Student: How does the starting design sit on its target? The target is a DUF3144 domain-containing protein, or possibly one domain of it, and the binder is an antibody Fv, numbered sequentially along each chain.

Target: MSDAEQHKYCTNKFIELANQLKGENIDTTLISGALMTASGIYSTYVAAGNDGALEPSGVEKVVTLYRRTLEHHQKVKRSQLEGASAGEGDGGQWSGTES

Starting design: VH: QVQLVESGGGVVKPGGSLRVSCVVSGFSIFRYEMHWVRQAPGKGLEWVSSIEPFTGIPNYAESVKGRFTISRDNAKNSLYLQMNSLRAEDTAVYYCARDGPLFGKGDDDAPWGQGTLVTVSS VL: QAVVTQPPSVSGAPGQRVIISCTGSGSSEFARNDVHWYQQLPGTAPKLLIYGNNKRASGVPDRFSGSKSGTSASLAITGLQAEDEADYYCQSDDYIVGLVFGGGTKLTVL

Folding the sequences together gives this model.
């Protein structure tokens, strides 16, 4: 399995878990916050191990990637809304439309 | 034994198009931010474009925005720069470069290729 | 607009010490982010010399050192040798505008 395939697999597994937690009636804002917290904890582990910390420049690299990822997703959503002429009301699950 | 090898440079007329390529080995292009950096003859280094790890989101210098397109092929472990509407000032050696690891520090060996020459000339 | 400034040239005699400065302006990103240094020998690709402000890349001798304070960074070369004659570039990570290179400094060994 290629890196891209493994990355997609992991991303989909995280989204499946978020949907499961939503189905357990946990508020989606709490789930979203937890994903951000978990990402910060795991990024620190990957970069610095169990007993280290990121330097300020390392923090900036991670934040920059997340900001650009989030901004890109907004462009995708805006394009879908313009094409569809109607946005969905929320209440559904995130579908994971990237490849 | 990390390697980056550029190719596809040549002579092209103003207004023309050219695609340069960079084949990498010793690492996965998917995991790293990759850059194109150019150097006009006798001039300094100029950042041109980058592509983000994982997501593949492109970024461009203002001087090339709308004319150049960076892309990657993860299966071929290759980086590309499609250059359209070429101008005399785009004449340069184009280098492919890898950024350091995304998550933290280490003994970073931010390698560059040897470059490929693009000449835009009447 | 983020600008990174280097002197266009510096010179020194063999065995001497030289310092190449790198100054950021137009953005606070320089102060927050690392500065890297590259050596470019004539006719070759740039080679990483210093990363993370002050860490030597693999194979770089101890006579090369880097430092950074606020909006200013420096590359110091001691025990200057003829083979150190090259162009030297500092590079700042500016995550808003991409990589920002200084204009380069030509080091001449007299």
């Amino acid at each position: 399995m290629s890196d891209a395939e493994q990355h997609k697999y992991c991303t989909n597994k995280f989204i499946e878990l978020a949907n499961q937690l939503k189905g357990e009636n946990i508020d989606t804002t709490l789930i979203s916050g937890a994903l951000m917290t978990a990402s910060g904890i795991y990024s620190t582990y990957v970069a610095a191990g169990n007993d280290g910390a990121l330097e300020p420049s390392g923090v900036e690299k991670v934040v920059t990637l997340y900001r650009r990822t989030l901004e890109h997703h907004q462009k995708v959503k805006r394009s879908q809304l313009e094409g569809a002429s109607a946005g969905e009301g929320d209440g559904g699950q995130w579908s994971g439309t990237e490849s | 034994q990390v390697q980056l090898v550029e190719s596809g440079g040549g002579v092209v007329k103003p207004g023309g198009s050219l695609r340069v390529s960079c084949v990498v080995s010793g690492f996965s292009i998917f995991r790293y931010e990759m850059h194109w950096v150019r150097q006009a003859p006798g001039k300094g280094l100029e950042w041109v474009s980058s592509i983000e790890p994982f997501t593949g989101i492109p970024n461009y210098a203002e001087s090339v925005k709308g004319r150049f397109t960076i892309s990657r092929d993860n299966a071929k472990n290759s980086l590309y720069l499609q250059m359209n509407s070429l101008r005399a000032e785009d004449t340069a050696v184009y280098y492919c470069a890898r950024d350091g690891p995304l998550f933290g520090k280490g003994d970073d060996d931010a390698p560059w290729g040897q470059g490929t020459l693009v000449t835009v000339s009447s | 607009q983020a600008v990174v400034t280097q002197p266009p040239s510096v010179s020194g005699a063999p065995g001497q010490r030289v310092i190449i400065s790198c100054t950021g302006s137009g953005s606070s990103e320089f102060a927050r982010n690392d500065v890297h240094w590259y050596q470019q020998l004539p006719g070759t690709a740039p080679k990483l010399l210093i990363y993370g402000n002050n860490k030597r890349a693999s194979g770089v001798p101890d006579r090369f050192s880097g430092s950074k304070s606020g909006t200013s960074a420096s590359l110091a070369i001691t025990g200057l040798q003829a083979e150190d004659e090259a162009d030297y570039y500092c590079q700042s990570d500016d995550y808003i505008v991409g990589l920002v290179f200084g204009g380069g400094t030509k080091l001449t060994v007299l």

Tutor: It lies across a mostly helical surface. Heavy-chain CDR-H1 covers target Asp3 to His7, CDR-H2 runs along Leu65 to His72, and CDR-H3 reaches Ser43 to Ala47 and Lys61 to Leu65. The light chain adds polar contacts around target Glu55 to Glu60. Every structure and binding effect here is a computational prediction, not a measurement.

Student: Is the heavy-chain Arg31→Tyr/Ile57→Val variant a stronger or weaker binder than the parent sequence?

Tutor: Much weaker, by prediction. In the parent, Arg31 forms a salt bridge with target Asp3, and Ile57 rests against target His72. Tyrosine gives up the charge and valine has less reach. Either could matter, but the variant cannot be placed reliably on the target.

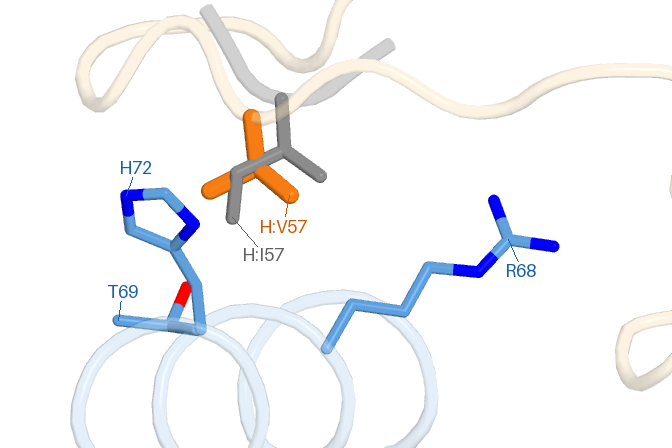
Heavy-chain Ile57→Val near target Arg68, Thr69 and His72, with the old side chain gray, the new one orange and target residues blue. Throughout, dashed lines are the polar contacts of just the one model drawn; some don't hold up in repeat predictions, and the text doesn't count them.

Student: Tell me plainly whether heavy-chain Phe30→Asp/Lys105→Arg helps or harms binding.

Tutor: It is predicted to harm it badly. Phe30 lies against target Asp3, Ala4 and His7, while Lys105 only grazes target Ala47 and Glu55. Replacing a ring with a negative charge beside Asp3 is a plausible cause, though no dependable pose emerges to check that.

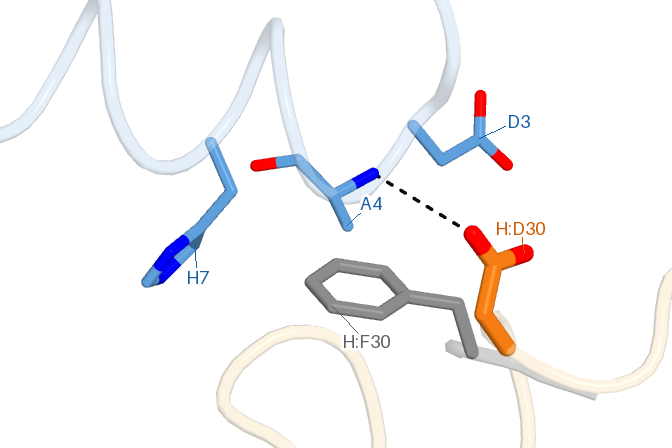
Heavy-chain Phe30→Asp beside target Asp3, Ala4 and His7.

Student: Is light-chain Glu29→Ser favourable or unfavourable?

Tutor: Neither; the prediction looks neutral. Glu29 sits near the like charge of target Glu60, and serine makes no lasting contact. That repulsion apparently costs little, and the parent stays.

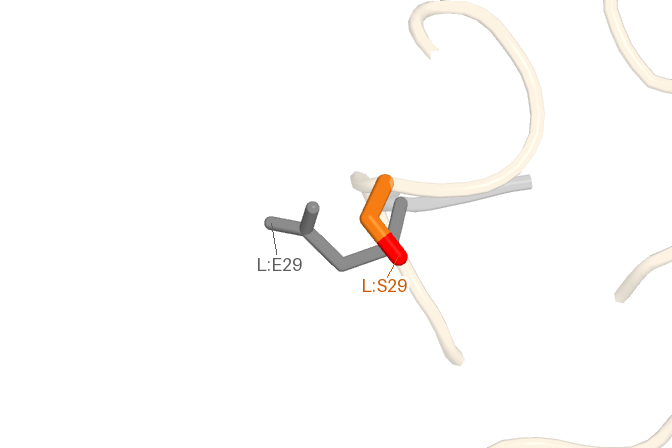
Light-chain Glu29→Ser, with no target residue close enough to draw.

Student: Does heavy-chain Pro53→Tyr/light-chain Tyr95→Leu bring a gain in affinity?

Tutor: No, predicted affinity falls. Pro53 nestles against target Leu65, which tyrosine only brushes. Leu95 keeps target Thr64 and makes backbone hydrogen bonds to Arg67 and Arg68, but lacks the old ring's contact with Glu60. Heavy-chain Leu102 also leaves target Lys61. A new salt bridge from heavy-chain Arg72 to target Glu98 seems not to repay the lost packing.

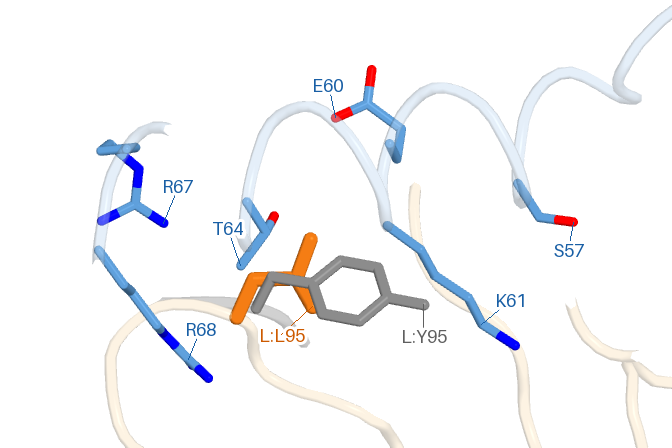
Light-chain Tyr95→Leu among target Glu60, Thr64, Arg67 and Arg68.

Student: Would heavy-chain Phe54→Leu/light-chain Tyr95→Pro strengthen the grip?

Tutor: No, the modelled grip weakens. Phe54 spans target His7 and Leu65, whereas leucine reaches only His7. Pro95 makes backbone hydrogen bonds to target Arg67 and Arg68 but gives up the packing on Glu60 and Thr64. Both edits remove an aromatic surface, so either may be responsible.

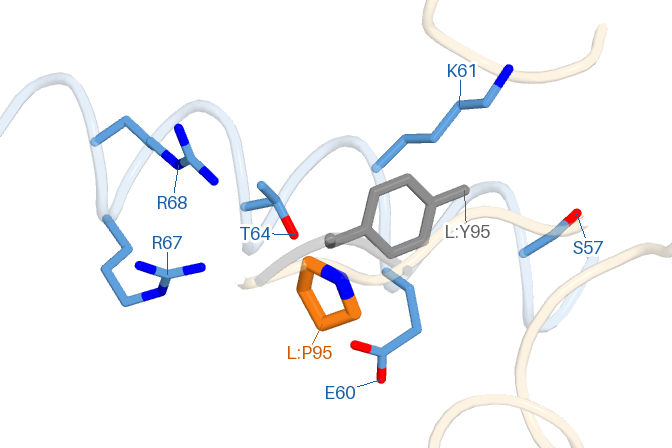
Light-chain Tyr95→Pro near target Glu60, Thr64, Arg67 and Arg68.

Student: Does heavy-chain Phe54→Ser/Lys105→Tyr leave binding unchanged?

Tutor: No, computed binding goes down. Ser54 also keeps target His7 and loses Leu65. Tyr105 now meets target Gly58 and heavy-chain Asn59 meets target Arg68, but heavy-chain Leu102 slips off target Lys61. The missing ring at 54 is again a suspect.

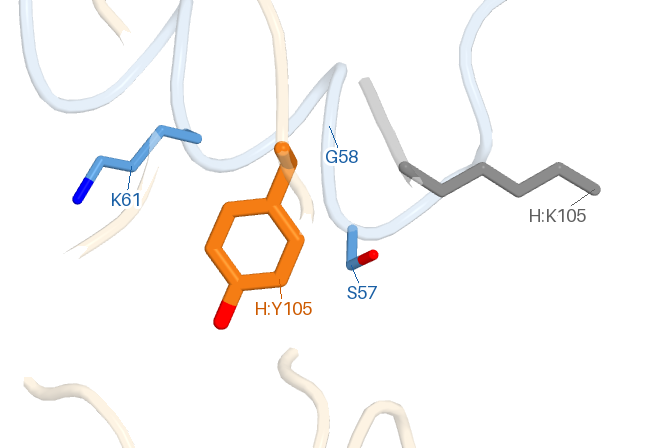
Heavy-chain Lys105→Tyr near target Ser57, Gly58 and Lys61, with the old binder laid onto the new pose.

Student: Is the heavy-chain Ser28→Asn/Gly104→Ser variant stronger or weaker?

Tutor: Neither, it is predicted to be about on par. Asn28 preserves the hydrogen bond to target Asp3. Ser104 skims target Ala47, Leu54 and Glu55, where glycine made no regular contact. CDR-H3 gains packing on target Val62 and Ala48, while the light chain loses its bonds to target Glu60 and Ser57. These changes may cancel, and the parent stays.

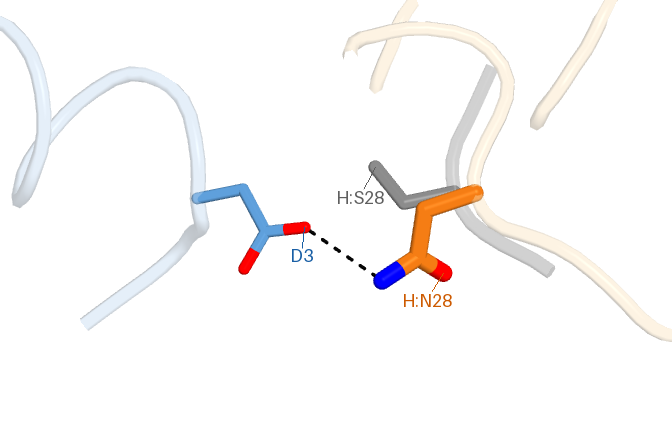
Heavy-chain Ser28→Asn beside target Asp3.

Student: Does heavy-chain Phe30→Val/Phe103→Trp help or harm?

Tutor: It does severe harm in the prediction. Valine offers less surface than Phe30 to target Asp3, Ala4 and His7. Tryptophan enlarges the ring that sits among target Ser43, Val46, Ala47 and Val62. With no trustworthy pose, neither edit can be singled out.

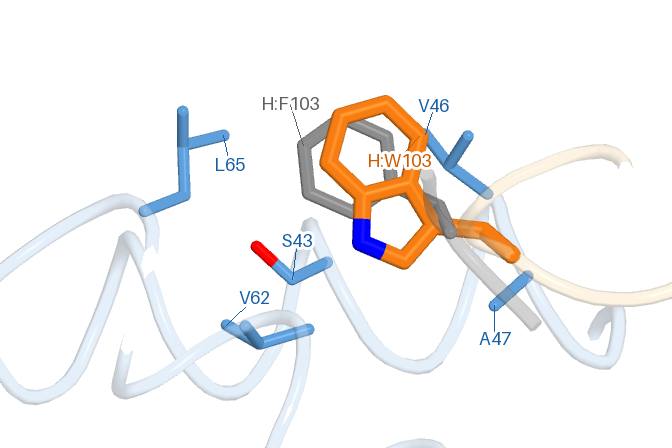
Heavy-chain Phe103→Trp near target Ser43, Val46, Ala47 and Val62.

Student: Is heavy-chain Phe30→Trp/Gly100→Tyr favourable or unfavourable?

Tutor: Strongly unfavourable, as modelled, and the placement is again uncertain. Tryptophan may crowd the target patch that Phe30 covers. Gly100 lies just at the edge of target Lys61, and tyrosine there could clash or distort the loop. Every variant so far that replaces Phe30 fares badly, though always with a second edit.

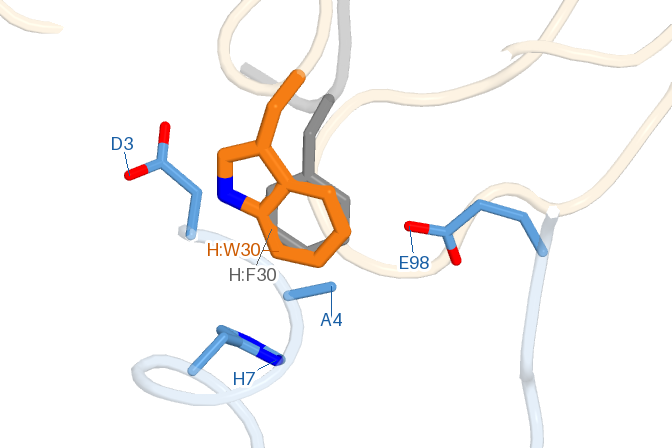
Heavy-chain Phe30→Trp beside target Asp3, Ala4 and His7.

Student: Is heavy-chain Leu102→Trp/Phe103→Trp a gain-of-affinity pair?

Tutor: Yes, predicted affinity improves, and this becomes the parent sequence. Leu102 touches target Lys61 and Leu65. Trp102 keeps them, adds Ser43, Gly58 and Val62, and hydrogen bonds to the Ser43 backbone, as an indole NH can and leucine's side chain cannot. Trp103 holds target Val46 and Ala47 but cedes Ser43 and Val62, and heavy-chain Glu52 loses target Leu65. The pair probably fills the space between helices better. Since Trp103 is tolerated here, Val30 looks the likelier problem in their earlier pairing.

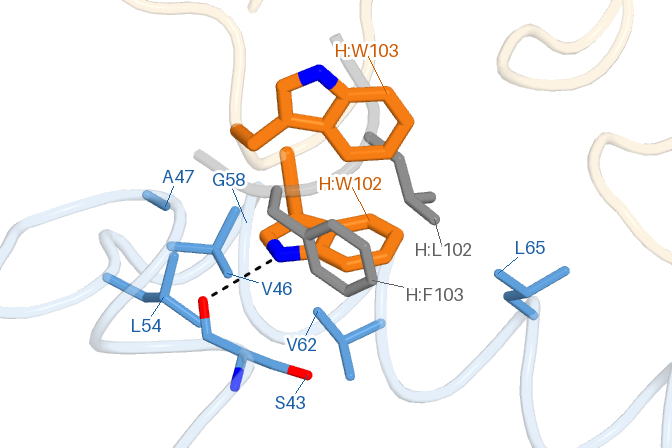
Heavy-chain Leu102→Trp/Phe103→Trp among target Ser43, Val46, Ala47, Gly58, Val62 and Leu65.

Student: Would heavy-chain Phe54→Met/Trp102→Phe tighten the grip?

Tutor: No, it is expected to loosen it. Met54 keeps target His7 but not Leu65. Phe102 retains only target Lys61 and Val62, and has no ring NH for the Ser43 backbone. The pose shifts, and light-chain Tyr95 picks up target Lys61 as heavy-chain Gly100 loses its backbone hydrogen bond to it. Both edits let go of Leu65, which may contribute.

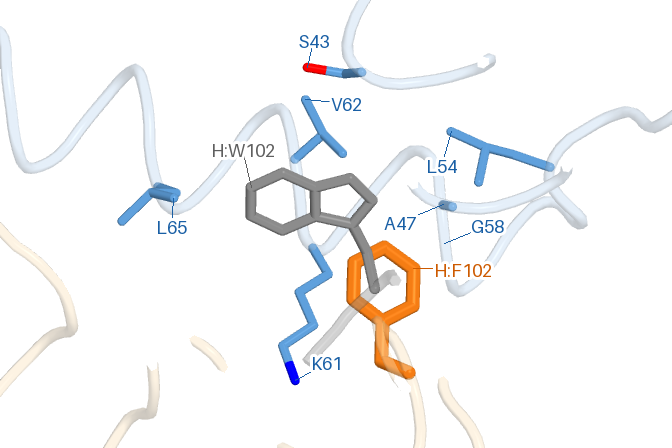
Heavy-chain Trp102→Phe near target Ser43, Gly58, Lys61, Val62 and Leu65.

Student: Does heavy-chain Thr55→Ile/light-chain Val97→Arg leave binding unchanged?

Tutor: No, predicted binding goes up, and both edits carry forward. In the parent, Thr55 only skims target Thr69, while the larger, nonpolar isoleucine settles against Thr69 and His72. Neither residue at light-chain 97 makes a consistent target contact. Ile55 offers the more visible explanation, but an indirect effect of Arg97 remains possible.

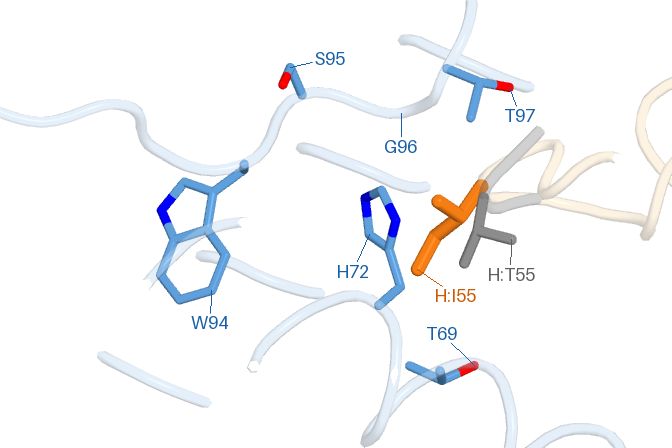
Heavy-chain Thr55→Ile beside target Thr69 and His72.

Student: Is the heavy-chain Glu33→Lys variant stronger or weaker than that parent?

Tutor: Stronger, by prediction, so it becomes the parent. It trades a salt bridge with target Arg68 for a like charge nearby, which alone does not explain a gain. However, heavy-chain Asn59 now hydrogen bonds to Arg68, and light-chain Tyr95 packs against Arg68 and hydrogen bonds to target Glu71. Releasing the arginine may let it settle among better partners.

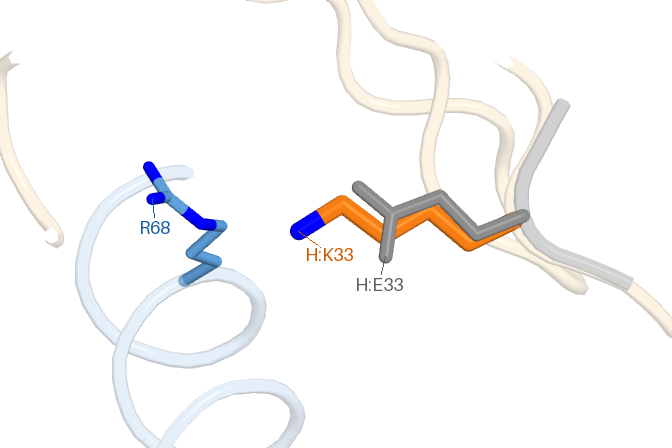
Heavy-chain Glu33→Lys near target Arg68.

Student: Does heavy-chain Phe54→Leu/Ile57→Thr help or harm?

Tutor: It harms predicted binding greatly. Leu54 again misses target Leu65, and Thr57 only brushes target Arg68 and His72, where isoleucine lies snugly. Heavy-chain Ile55 gains target Thr69, but Gly100 loses its hydrogen bond to target Lys61, and Trp102 loses target Gly58 and the Ser43 bond. Thinner packing in CDR-H2 seems to unsettle CDR-H3 too.

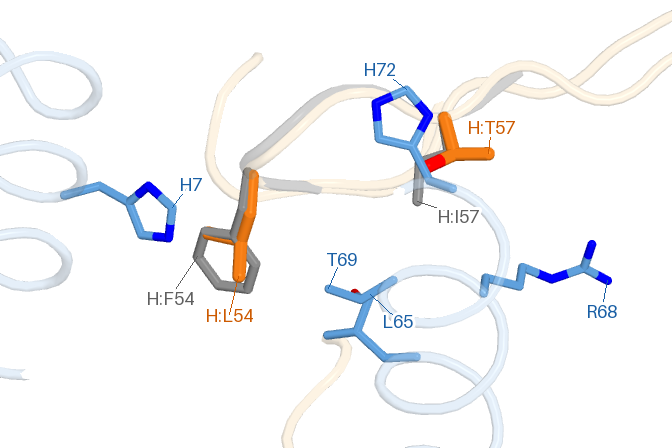
Heavy-chain Phe54→Leu/Ile57→Thr near target His7, Leu65, Arg68 and His72.

Student: Is heavy-chain Ile55→Ser favourable or unfavourable?

Tutor: Very unfavourable in the prediction. Serine leaves target His72 and makes only glancing contact with Leu65, Thr69 and Ser99. The hydrogen bonds from heavy-chain Asn59 to target Arg68 and from Trp102 to target Ser43 also disappear. This edit stands alone, so position 55 matters in itself, probably through nonpolar bulk.

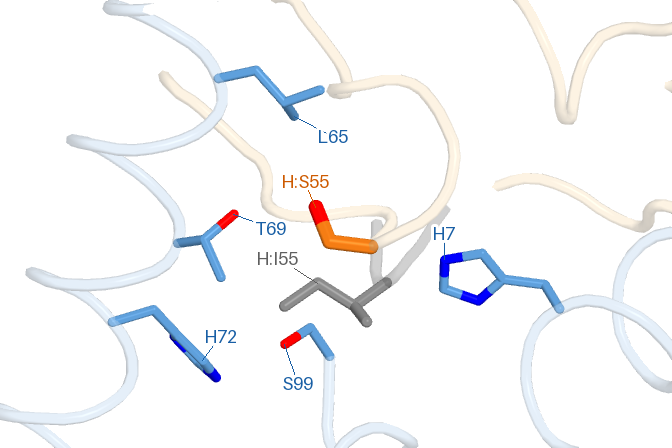
Heavy-chain Ile55→Ser near target Leu65, Thr69, His72 and Ser99.

Student: Which design comes out best overall?

Tutor: The one with heavy-chain Glu33→Lys/Thr55→Ile/Leu102→Trp/Phe103→Trp and light-chain Val97→Arg. It is predicted to bind far better than the start, with a confidently modelled interface.

Final design: VH: QVQLVESGGGVVKPGGSLRVSCVVSGFSIFRYKMHWVRQAPGKGLEWVSSIEPFIGIPNYAESVKGRFTISRDNAKNSLYLQMNSLRAEDTAVYYCARDGPWWGKGDDDAPWGQGTLVTVSS VL: QAVVTQPPSVSGAPGQRVIISCTGSGSSEFARNDVHWYQQLPGTAPKLLIYGNNKRASGVPDRFSGSKSGTSASLAITGLQAEDEADYYCQSDDYIRGLVFGGGTKLTVL

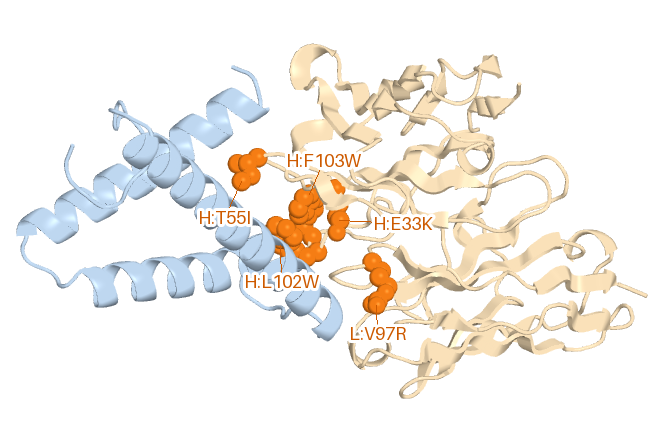
The whole final complex, with the target pale blue, the binder pale orange and side chains that differ from the start as orange spheres.

Student: So what does this target want from a binder?

Tutor: The predictions favour broad aromatic and nonpolar coverage of its helices. In the heavy chain, that means tryptophans at 102 and 103 against target Ser43 to Ala47 and Gly58 to Leu65, with Trp102 bonding to the Ser43 backbone. They also favour Phe54 spanning target His7 and Leu65, Phe30 over Asp3 to His7, and isoleucines at 55 and 57 against His72.

Around that core, the best model keeps heavy-chain Arg31 paired with target Asp3, and light-chain Arg32 and Lys55 with target Glu60 and Glu55. Target Arg68 is met by heavy-chain Glu52 and Asn59 and light-chain Tyr95, and lysine is preferred to glutamate at heavy-chain 33, so not every salt bridge is worth keeping.

The predictions discourage shrinking the CDR-H2 side chains at 54, 55 and 57, or replacing heavy-chain Phe30 or light-chain Tyr95. Of these warnings, only the one for position 55 rests on an isolated edit.